# Fitting a minibinder to the helical face of an RsbRD domain

The surface this binder covers is mostly helical. A tryptophan and several aliphatic side chains form a greasy patch, charged and polar residues cross the middle, and a smaller nonpolar patch lies beyond them. It belongs to an RsbT co-antagonist protein RsbRD N-terminal domain-containing protein from Actinomycetes, and the 83-residue minibinder lays its second and third helices against it.

Target sequence: MELIEALESRADSLVDEAVELLEHRLVPPYKHVEPEVLQQRLGKSMTTLITALKKRNPLPVIEHGKRVAHARFNAGYQLEEIQTAFNALEETIWQFLVDEVDSDHLAEGLVMVAHLIGAIKDQLGRTYVELASHHHAPSINTSRLFAGPQGG

Starting binder: SVEELEEEIEEELKKIIRETEDSEDIFVLELLAEIRLPRFKDGKDDKDMTEFVIKFLIIFAKDIIRELKLLWELLKRRRKRKQ

Predicted complex (target, then binder):
């Protein structure tokens, strides 16, 4: 398949480009992470994305989003910091597709990448909300403070 | 509110489409919004709005707007290069 073959042949270079983009955008918090670790993390994300494309199935990227959420939440990352990494990957891939893919396949490629990376970001956010809700102020009985979710 | 965030996304899409001449580019931008916007609204109810859900929704809405603007700029750059 033209899209998948293009991504597989360039996967390593695209991951390198995404890491460079991420480093320029991520200022103090992620300067604690070695470039090799960023490369390993985004490389795994890229491999998972390609797997989901081949299978025409978002489950691999949804599962990836869950695992990333648990790992980064336990390490103290803010949700926006993690999303910046996936956004760097999305932008890098989109730039590659716009520059190199010529034909009627471009729309499909751009949208499918957005769909799958969007699924990662969505699951990451949902899992973060769940984890934060369970770890927030566990010693206070908030049920008496709210009549419902919007009690303020 | 969720409604205010949705309106911001839709307003930005309308601005972008109004300034886009190529019908294939319009199709791609509208399709991106169709895929991303339902996830924003899916399963949300005012009764379930916690501080964490609200923060998530704001981040998500900003991301959709970022994607629309980025894709628009990339498509414009591609059109100039093909001239």
């Amino acid at each position: 398949m033209e899209l998948i073959e293009a991504l597989e042949s360039r996967a390593d270079s695209l991951v390198d480009e995404a890491v460079e983009l991420l480093e320029h955008r991520l200022v103090p918090p992620y300067k604690h992470v070695e470039p090799e670790v960023l490369q390993q993390r985004l490389g795994k994300s890229m491999t998972t994305l390609i797997t989901a494309l081949k299978k025409r199935n978002p489950l691999p990227v949804i599962e990836h989003g869950k695992r990333v959420a648990h790992a980064r939440f336990n390490a103290g990352y803010q949700l926006e910091e993690i999303q910046t990494a996936f956004n760097a990957l999305e932008e890098t891939i989109w730039q590659f597709l716009v520059d190199e893919v010529d034909s009627d396949h471009l729309a499909e490629g751009l949208v499918m990448v957005a769909h799958l990376i969007g699924a990662i970001k969505d699951q990451l956010g949902r899992t973060y909300v769940e984890l934060a809700s369970h770890h927030h102020a566990p010693s206070i009985n908030t049920s008496r403070l709210f009549a419902g979710p919007q009690g303020g | 509110s969720v409604e205010e965030l949705e309106e911001e996304i839709e307003e930005e899409l309308k601005k972008i489409i109004r300034e886009t001449e190529d019908s294939e580019d319009i199709f791609v931008l509208e399709l991106l919004a169709e895929i991303r916007l339902p996830r924003f609204k899916d399963g949300k109810d005012d009764k379930d709005m916690t501080e964490f859900v609200i923060k998530f929704l704001i981040i998500f809405a900003k991301d959709i707007i970022r994607e629309l603007k980025l894709l628009w700029e990339l498509l414009k750059r591609r059109r100039k290069r093909k001239q």

All structures and binding changes here are computed predictions, unconfirmed by measurement. Each candidate is made from the incumbent, the best design so far, and its replacements carry forward only if it takes that place.

## Along the third helix

The first candidate changes binder Asp63 to Glu and Arg81 to Leu. Asp63 hydrogen-bonds to target Asn87 and forms a salt bridge with Lys121, while Arg81 pairs with target Asp99. Introducing these replacements sharply lowers predicted affinity. Glu63 keeps both partners and reaches target Gln83, but Leu81 finds no lasting contact. The lost salt bridge is a plausible cause, though the longer acid may also fit poorly.

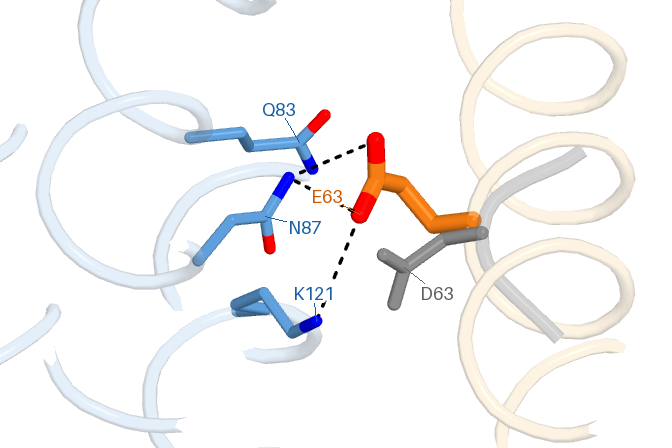
Binder Asp63 to Glu, old side chain in gray and new in orange, with target Gln83, Asn87 and Lys121 in blue. Throughout, dashed lines are the polar contacts of just the one model drawn; some don't hold up in repeat predictions, and the text doesn't count them.

Next come binder Lys47 to Glu, in a loop with no regular target partner, and Ile59 to Leu, which starts against target Glu80. The result is predicted to bind as tightly as the incumbent, which stays. Glu47 remains unengaged, and Leu59 adds target Leu79 and Phe146 without evident benefit.

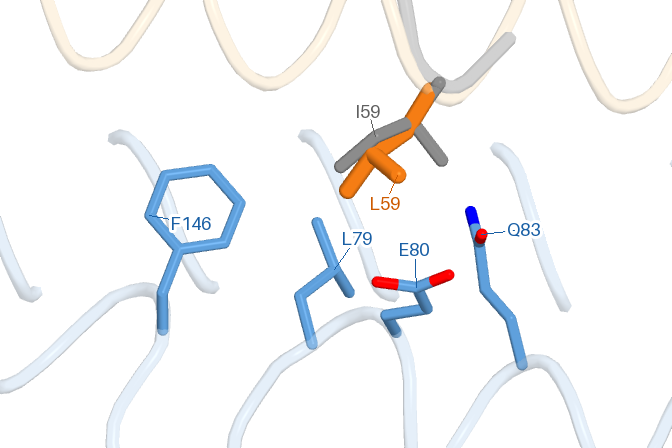
Binder Ile59 to Leu, with target Leu79, Glu80, Gln83 and Phe146.

Binder Val53 to Leu is paired with Arg78 to Phe. Val53 grazes target Val129, and Arg78 lies against target Val98 and Leu106. Modeling suggests that the pair greatly loosens binding. No reliable arrangement of the complex emerges, so contacts cannot tell us which replacement is responsible.

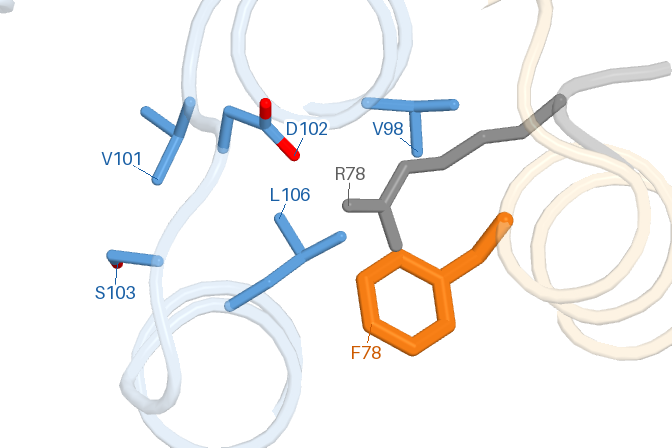
Binder Arg78 to Phe, with target Val98, Val101, Ser103 and Leu106.

## The face of the second helix

This candidate combines binder Val28 to Ile with Arg39 to Met. Val28 touches target Ala107, while Arg39 touches target Ala119 and forms a salt bridge with Asp122. Introducing both raises predicted affinity, making this the new incumbent. Ile28 extends to target Leu110, and Met39 lies along target His115, Gly118 and Ala119. The old salt bridge disappears, but binder Asp46 gains one with target Arg126. Better nonpolar packing probably helps, although neither replacement can be credited alone.

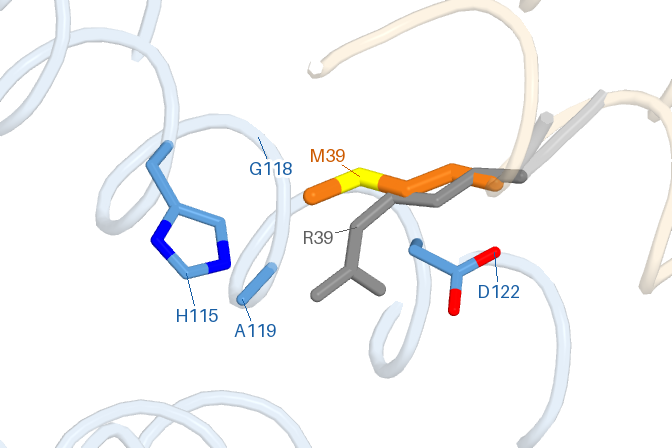
Binder Arg39 to Met, with target His115, Gly118, Ala119 and Asp122.

## The outer reaches of the third helix

Binder Phe56 to Ile comes with Arg78 to Leu. Phe56 covers target Asp122, Gly125 and Val129. In this incumbent, Arg78 supplements its packing with hydrogen bonds to target Ser103 and the backbone of Val98 and Val101. The resulting design is a looser predicted binder. Ile56 touches only target Leu79, Leu78 only target Leu106, and some second-helix packing is lost. Either the missing ring or the missing hydrogen bonds could account for the decline.

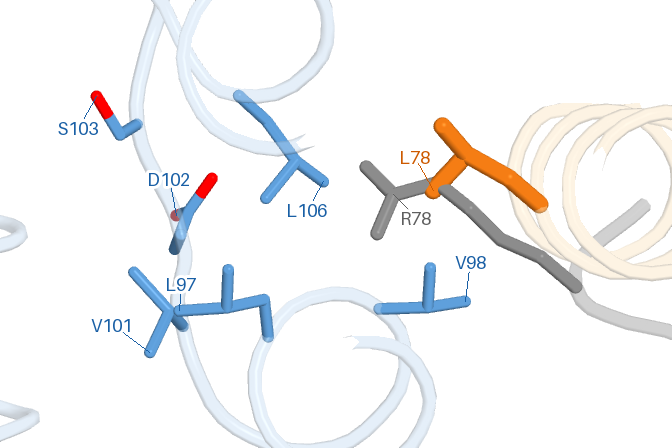
Binder Arg78 to Leu, with target Val98, Val101, Ser103 and Leu106.

The next pair is binder Phe52 to Ser and Leu74 to Met. Phe52 contacts target Val129, Ala132, His136, Thr142 and Phe146, and Leu74 rests on target Trp94. The modeled complex suggests little change in binding, and neither is kept. Ser52 merely brushes the surface, while Met74 spreads across target Glu91, Trp94, Gln95 and Val98. The ring may be dispensable, or gains elsewhere may offset its loss.

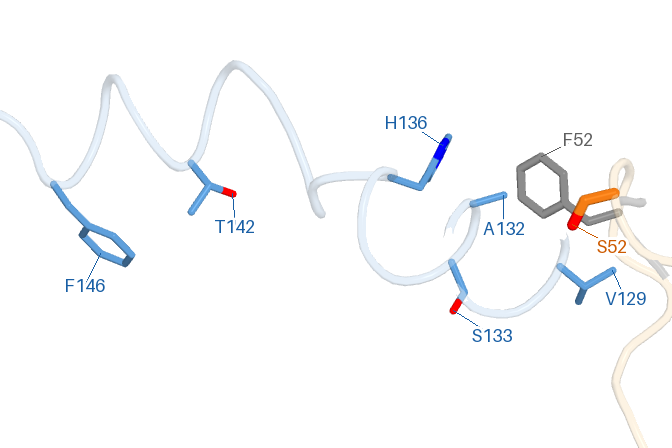
Binder Phe52 to Ser, with target Val129, Ala132, His136 and Phe146.

## Around target Trp94 and Lys121

Binder Leu71 to Met alters a side chain resting against target Trp94 and Leu110. Introducing it keeps predicted affinity about level, so the incumbent stays. Methionine reaches the same partners, suggesting that either nonpolar shape fits.

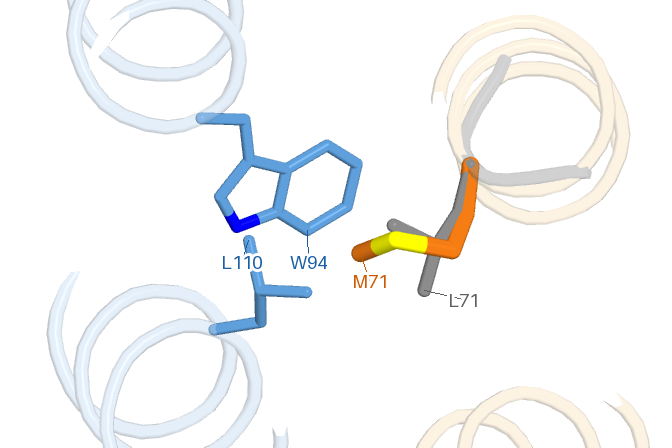
Binder Leu71 to Met, with target Trp94 and Leu110.

Binder Leu71 to Met is then evaluated alongside Arg36 to Gly. Arg36 lies over target Gly118, close to the similarly charged Lys121. This candidate is expected to bind far more loosely, and it cannot be placed on the target with confidence. Since Met71 alone is tolerated, suspicion falls on Gly36, which removes a side chain and may destabilize the helix.

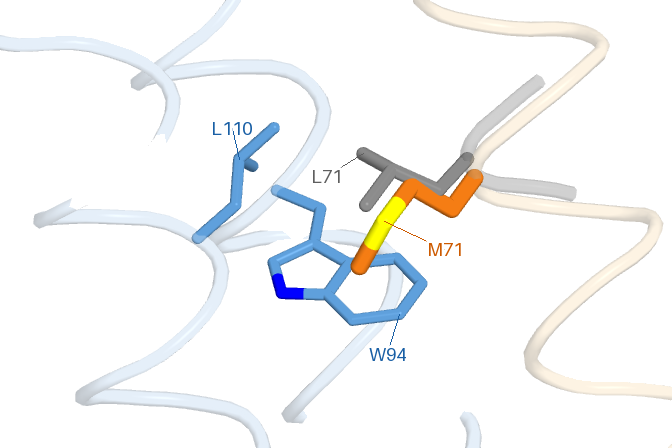
Binder Leu71 to Met, with target Trp94 and Leu110 alongside.

Binder Glu67 to Asp shortens an acid that pairs with target Lys121 and touches Trp94 and Glu90. The modeled complex suggests essentially unchanged binding, and Glu67 stays. Asp67 preserves the salt bridge and the tryptophan contact, which may be what this position chiefly supplies.

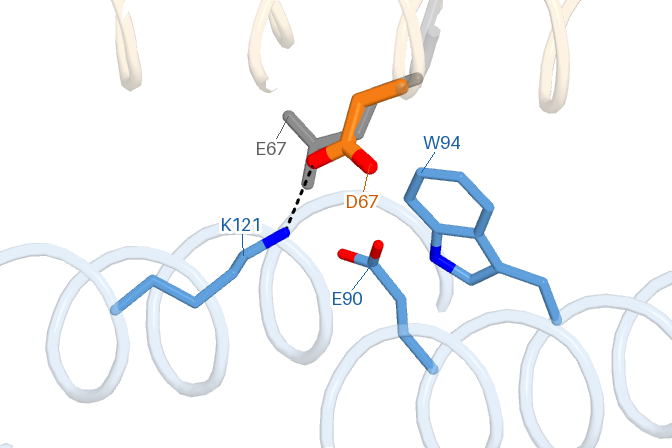
Binder Glu67 to Asp, with target Glu90, Trp94 and Lys121.

## The second helix and its adjoining loop

Binder Gly43 to Asn adds a side chain where the glycine only skims target Arg126. Introducing it raises predicted affinity, and this candidate becomes the incumbent. Asn43 leans against Arg126 and hydrogen-bonds to both it and target Asp122. An amide can donate to an acid and accept from an arginine, which likely suits this spot. The gain comes even though binder Asp46 loses its salt bridge and Met39 leaves target Ala119.

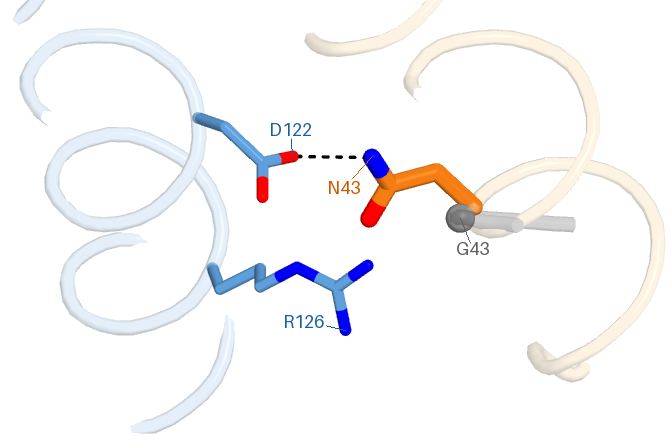
Binder Gly43 to Asn, with target Asp122 and Arg126.

Under evaluation next is binder Lys47 to His, where the lysine's positive charge sits near target Arg126. The result is about as tight a predicted binder as the incumbent and is not adopted. His47 lightly touches target Arg126 and Val129, and binder Asp46 regains its salt bridge. Easing this repulsion apparently matters little.

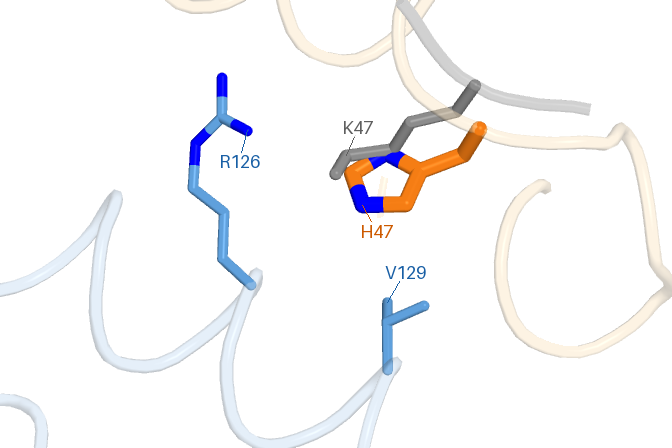
Binder Lys47 to His, with target Arg126 and Val129.

Binder Pro38 to Gly changes a helix residue with no persistent target contact. Modeling suggests binding is much the same, so Pro38 remains. Glycine is equally unengaged, and binder Ile35 loses touch with target Val111 at no apparent cost.

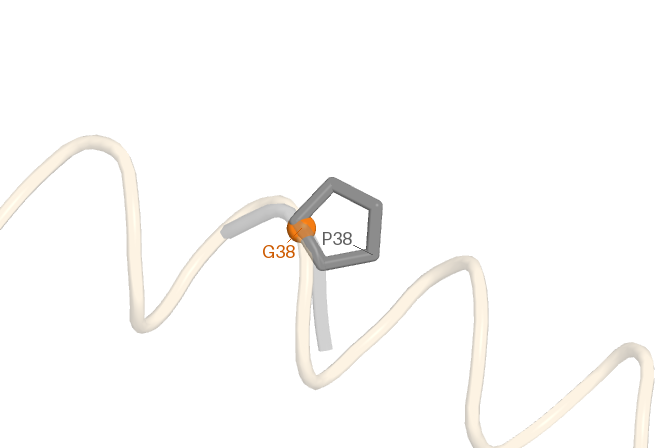
Binder Pro38 to Gly, with no target residue near enough to draw.

## The nonpolar patch and the charged middle

Binder Phe27 to Glu is combined with Leu74 to Met. Phe27 grazes target Ala107, while Leu74 now touches target Trp94, Gln95 and Val98. Introducing the pair leaves predicted affinity about where it is, and neither carries forward. Glu27 has no settled partner, and Met74 trades target Val98 for Glu91. Position 27 seems peripheral.

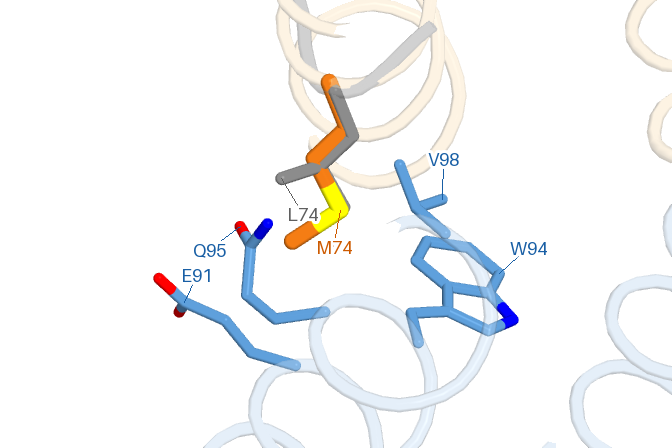
Binder Leu74 to Met, with target Glu91, Trp94, Gln95 and Val98.

Binder Arg36 to Lys keeps the positive charge beside target Gly118 and Lys121. The resulting binder is predicted to be far looser than the incumbent, with no trustworthy placement on the target. Together with the glycine result, this suggests that arginine's reach or its flat, hydrogen-bonding tip matters. Its modest contacts do not explain so large an effect.

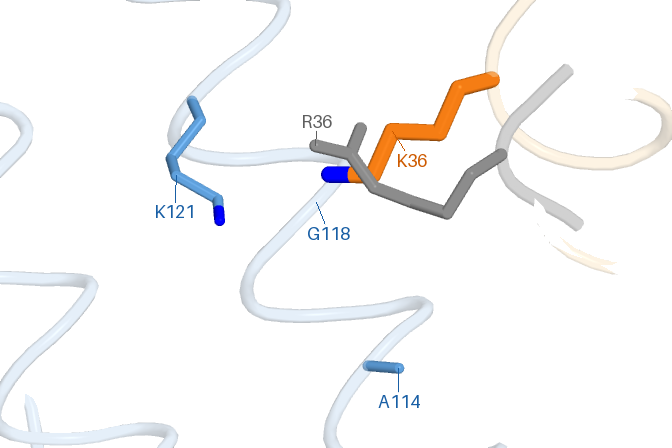
Binder Arg36 to Lys, laid onto the earlier design's pose, with target Ala114, Gly118 and Lys121.

Binder Phe60 to Arg replaces a ring lying against target Asp122. The modeled complex suggests that this loosens binding. Arg60 forms a salt bridge with Asp122 but also presses against positive target Lys121, while binder Arg36 and Met39 both leave target Gly118. Repulsion and disturbed packing probably outweigh the new charge pairing.

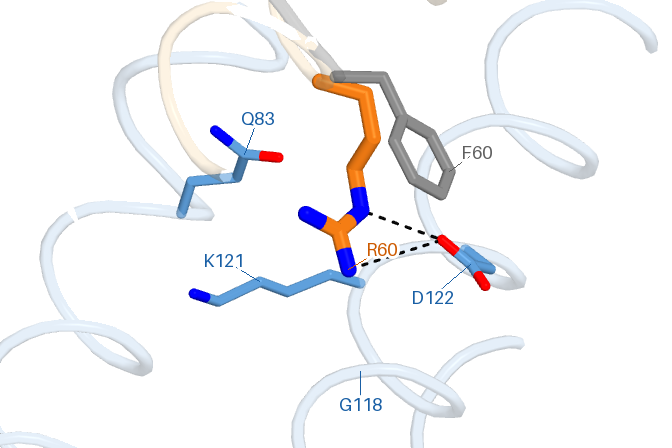
Binder Phe60 to Arg, with target Gln83, Gly118, Lys121 and Asp122.

## Near target Val98 and Val129

Binder Val53 to Phe accompanies Arg78 to Lys. Val53 just reaches target Val129, and Arg78 hydrogen-bonds to target Val98, Val101 and Ser103. Introducing both lowers predicted affinity. Phe53 settles onto Val129, while Lys78 retains the packing and the Val98 bond but loses the bonds to Val101 and Ser103. Lysine's smaller tip may be the problem, though Phe53 could contribute, and binder Asn43 also loses its packing against target Arg126.

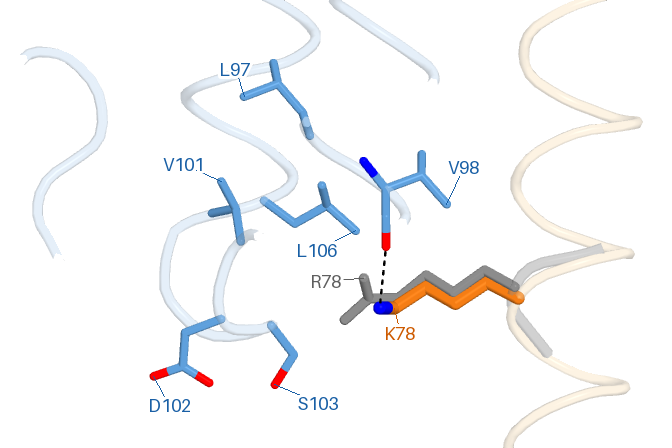
Binder Arg78 to Lys, with target Val98, Val101, Ser103 and Leu106.

Binder Phe52 to Pro is evaluated with Leu74 to Met. Here Phe52 touches target Ala132, Ser133 and His136, and Leu74 touches target Trp94, Gln95 and Val98. The candidate is expected to bind about as tightly as the incumbent, which stays. Pro52 retains only target Ala132, Met74 adds target Glu91, and binder Asn43 loses its hydrogen bond to target Arg126. Again, removing the ring appears to cost little.

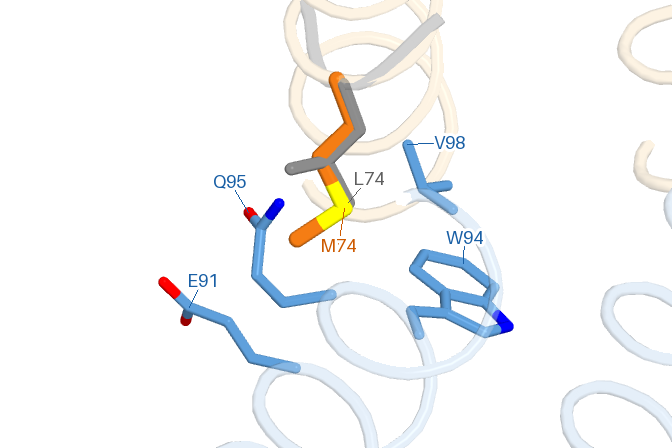
Binder Leu74 to Met beside target Glu91, Trp94, Gln95 and Val98.

Binder Leu74 to Met is also tried alone, starting from the same contacts with target Trp94, Gln95 and Val98. The modeled complex suggests no real change in binding, and Leu74 stays. Met74 adds target Glu91 to no evident advantage, so it probably is not masking losses at binder positions 27 or 52.

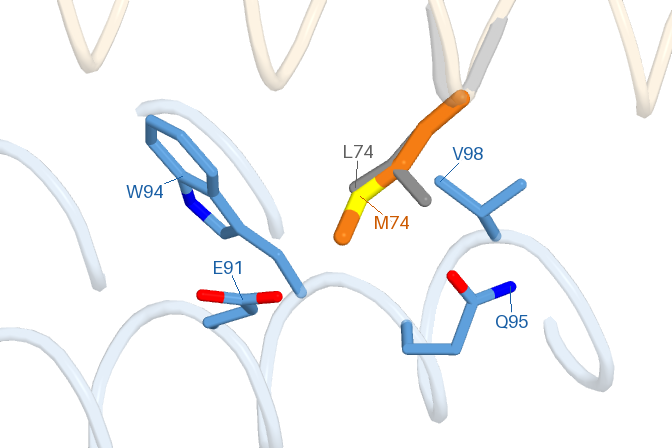
Binder Leu74 to Met among target Glu91, Trp94, Gln95 and Val98.

## The whole interface

The best design overall carries Val28 to Ile, Arg39 to Met and Gly43 to Asn. It is predicted to bind more tightly than the starting binder, and its interface is modeled with confidence.

Final binder: SVEELEEEIEEELKKIIRETEDSEDIFILELLAEIRLPMFKDNKDDKDMTEFVIKFLIIFAKDIIRELKLLWELLKRRRKRKQ

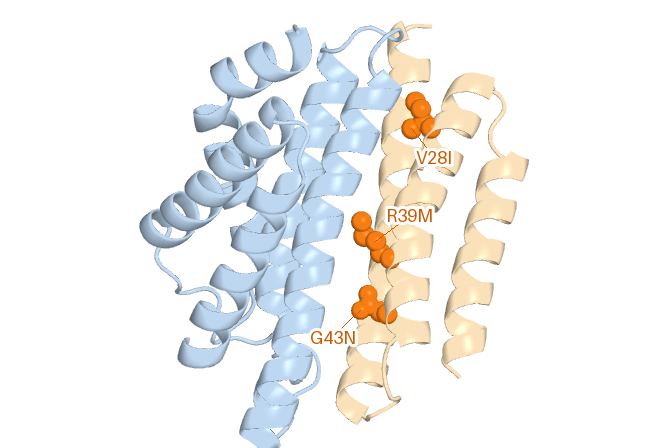
The whole final complex, with the target in pale blue, the binder in pale orange and side chains that differ from the start as orange spheres.

The predictions favor nonpolar side chains at binder positions 28, 31, 32, 35, 70, 71 and 74, covering the patch around target Trp94, Leu110 and Val111. Ile28 and Met39 are favored as a pair, and leucine and methionine serve about equally at 71 and 74.

Across the charged middle, they favor a neutral amide at binder position 43, facing target Asp122 and Arg126. Binder Asp63 and either acid at 67 pair with target Lys121, while binder Arg66 meets target Asn87, Glu90 and Glu91. Binder positions 27, 38, 47, 52 and 59 appear tolerant of the replacements tried.

The clearest things to avoid are replacing binder Arg36, even with lysine, and exchanging Phe60 for arginine. The predictions also favor keeping binder Phe56, Asp63, Arg81 and Arg78, with its hydrogen bonds to the target's helix end and loop, and leaving Val53 small, although these are only ever changed in pairs. On this surface, an added contact or salt bridge does not by itself promise tighter predicted binding.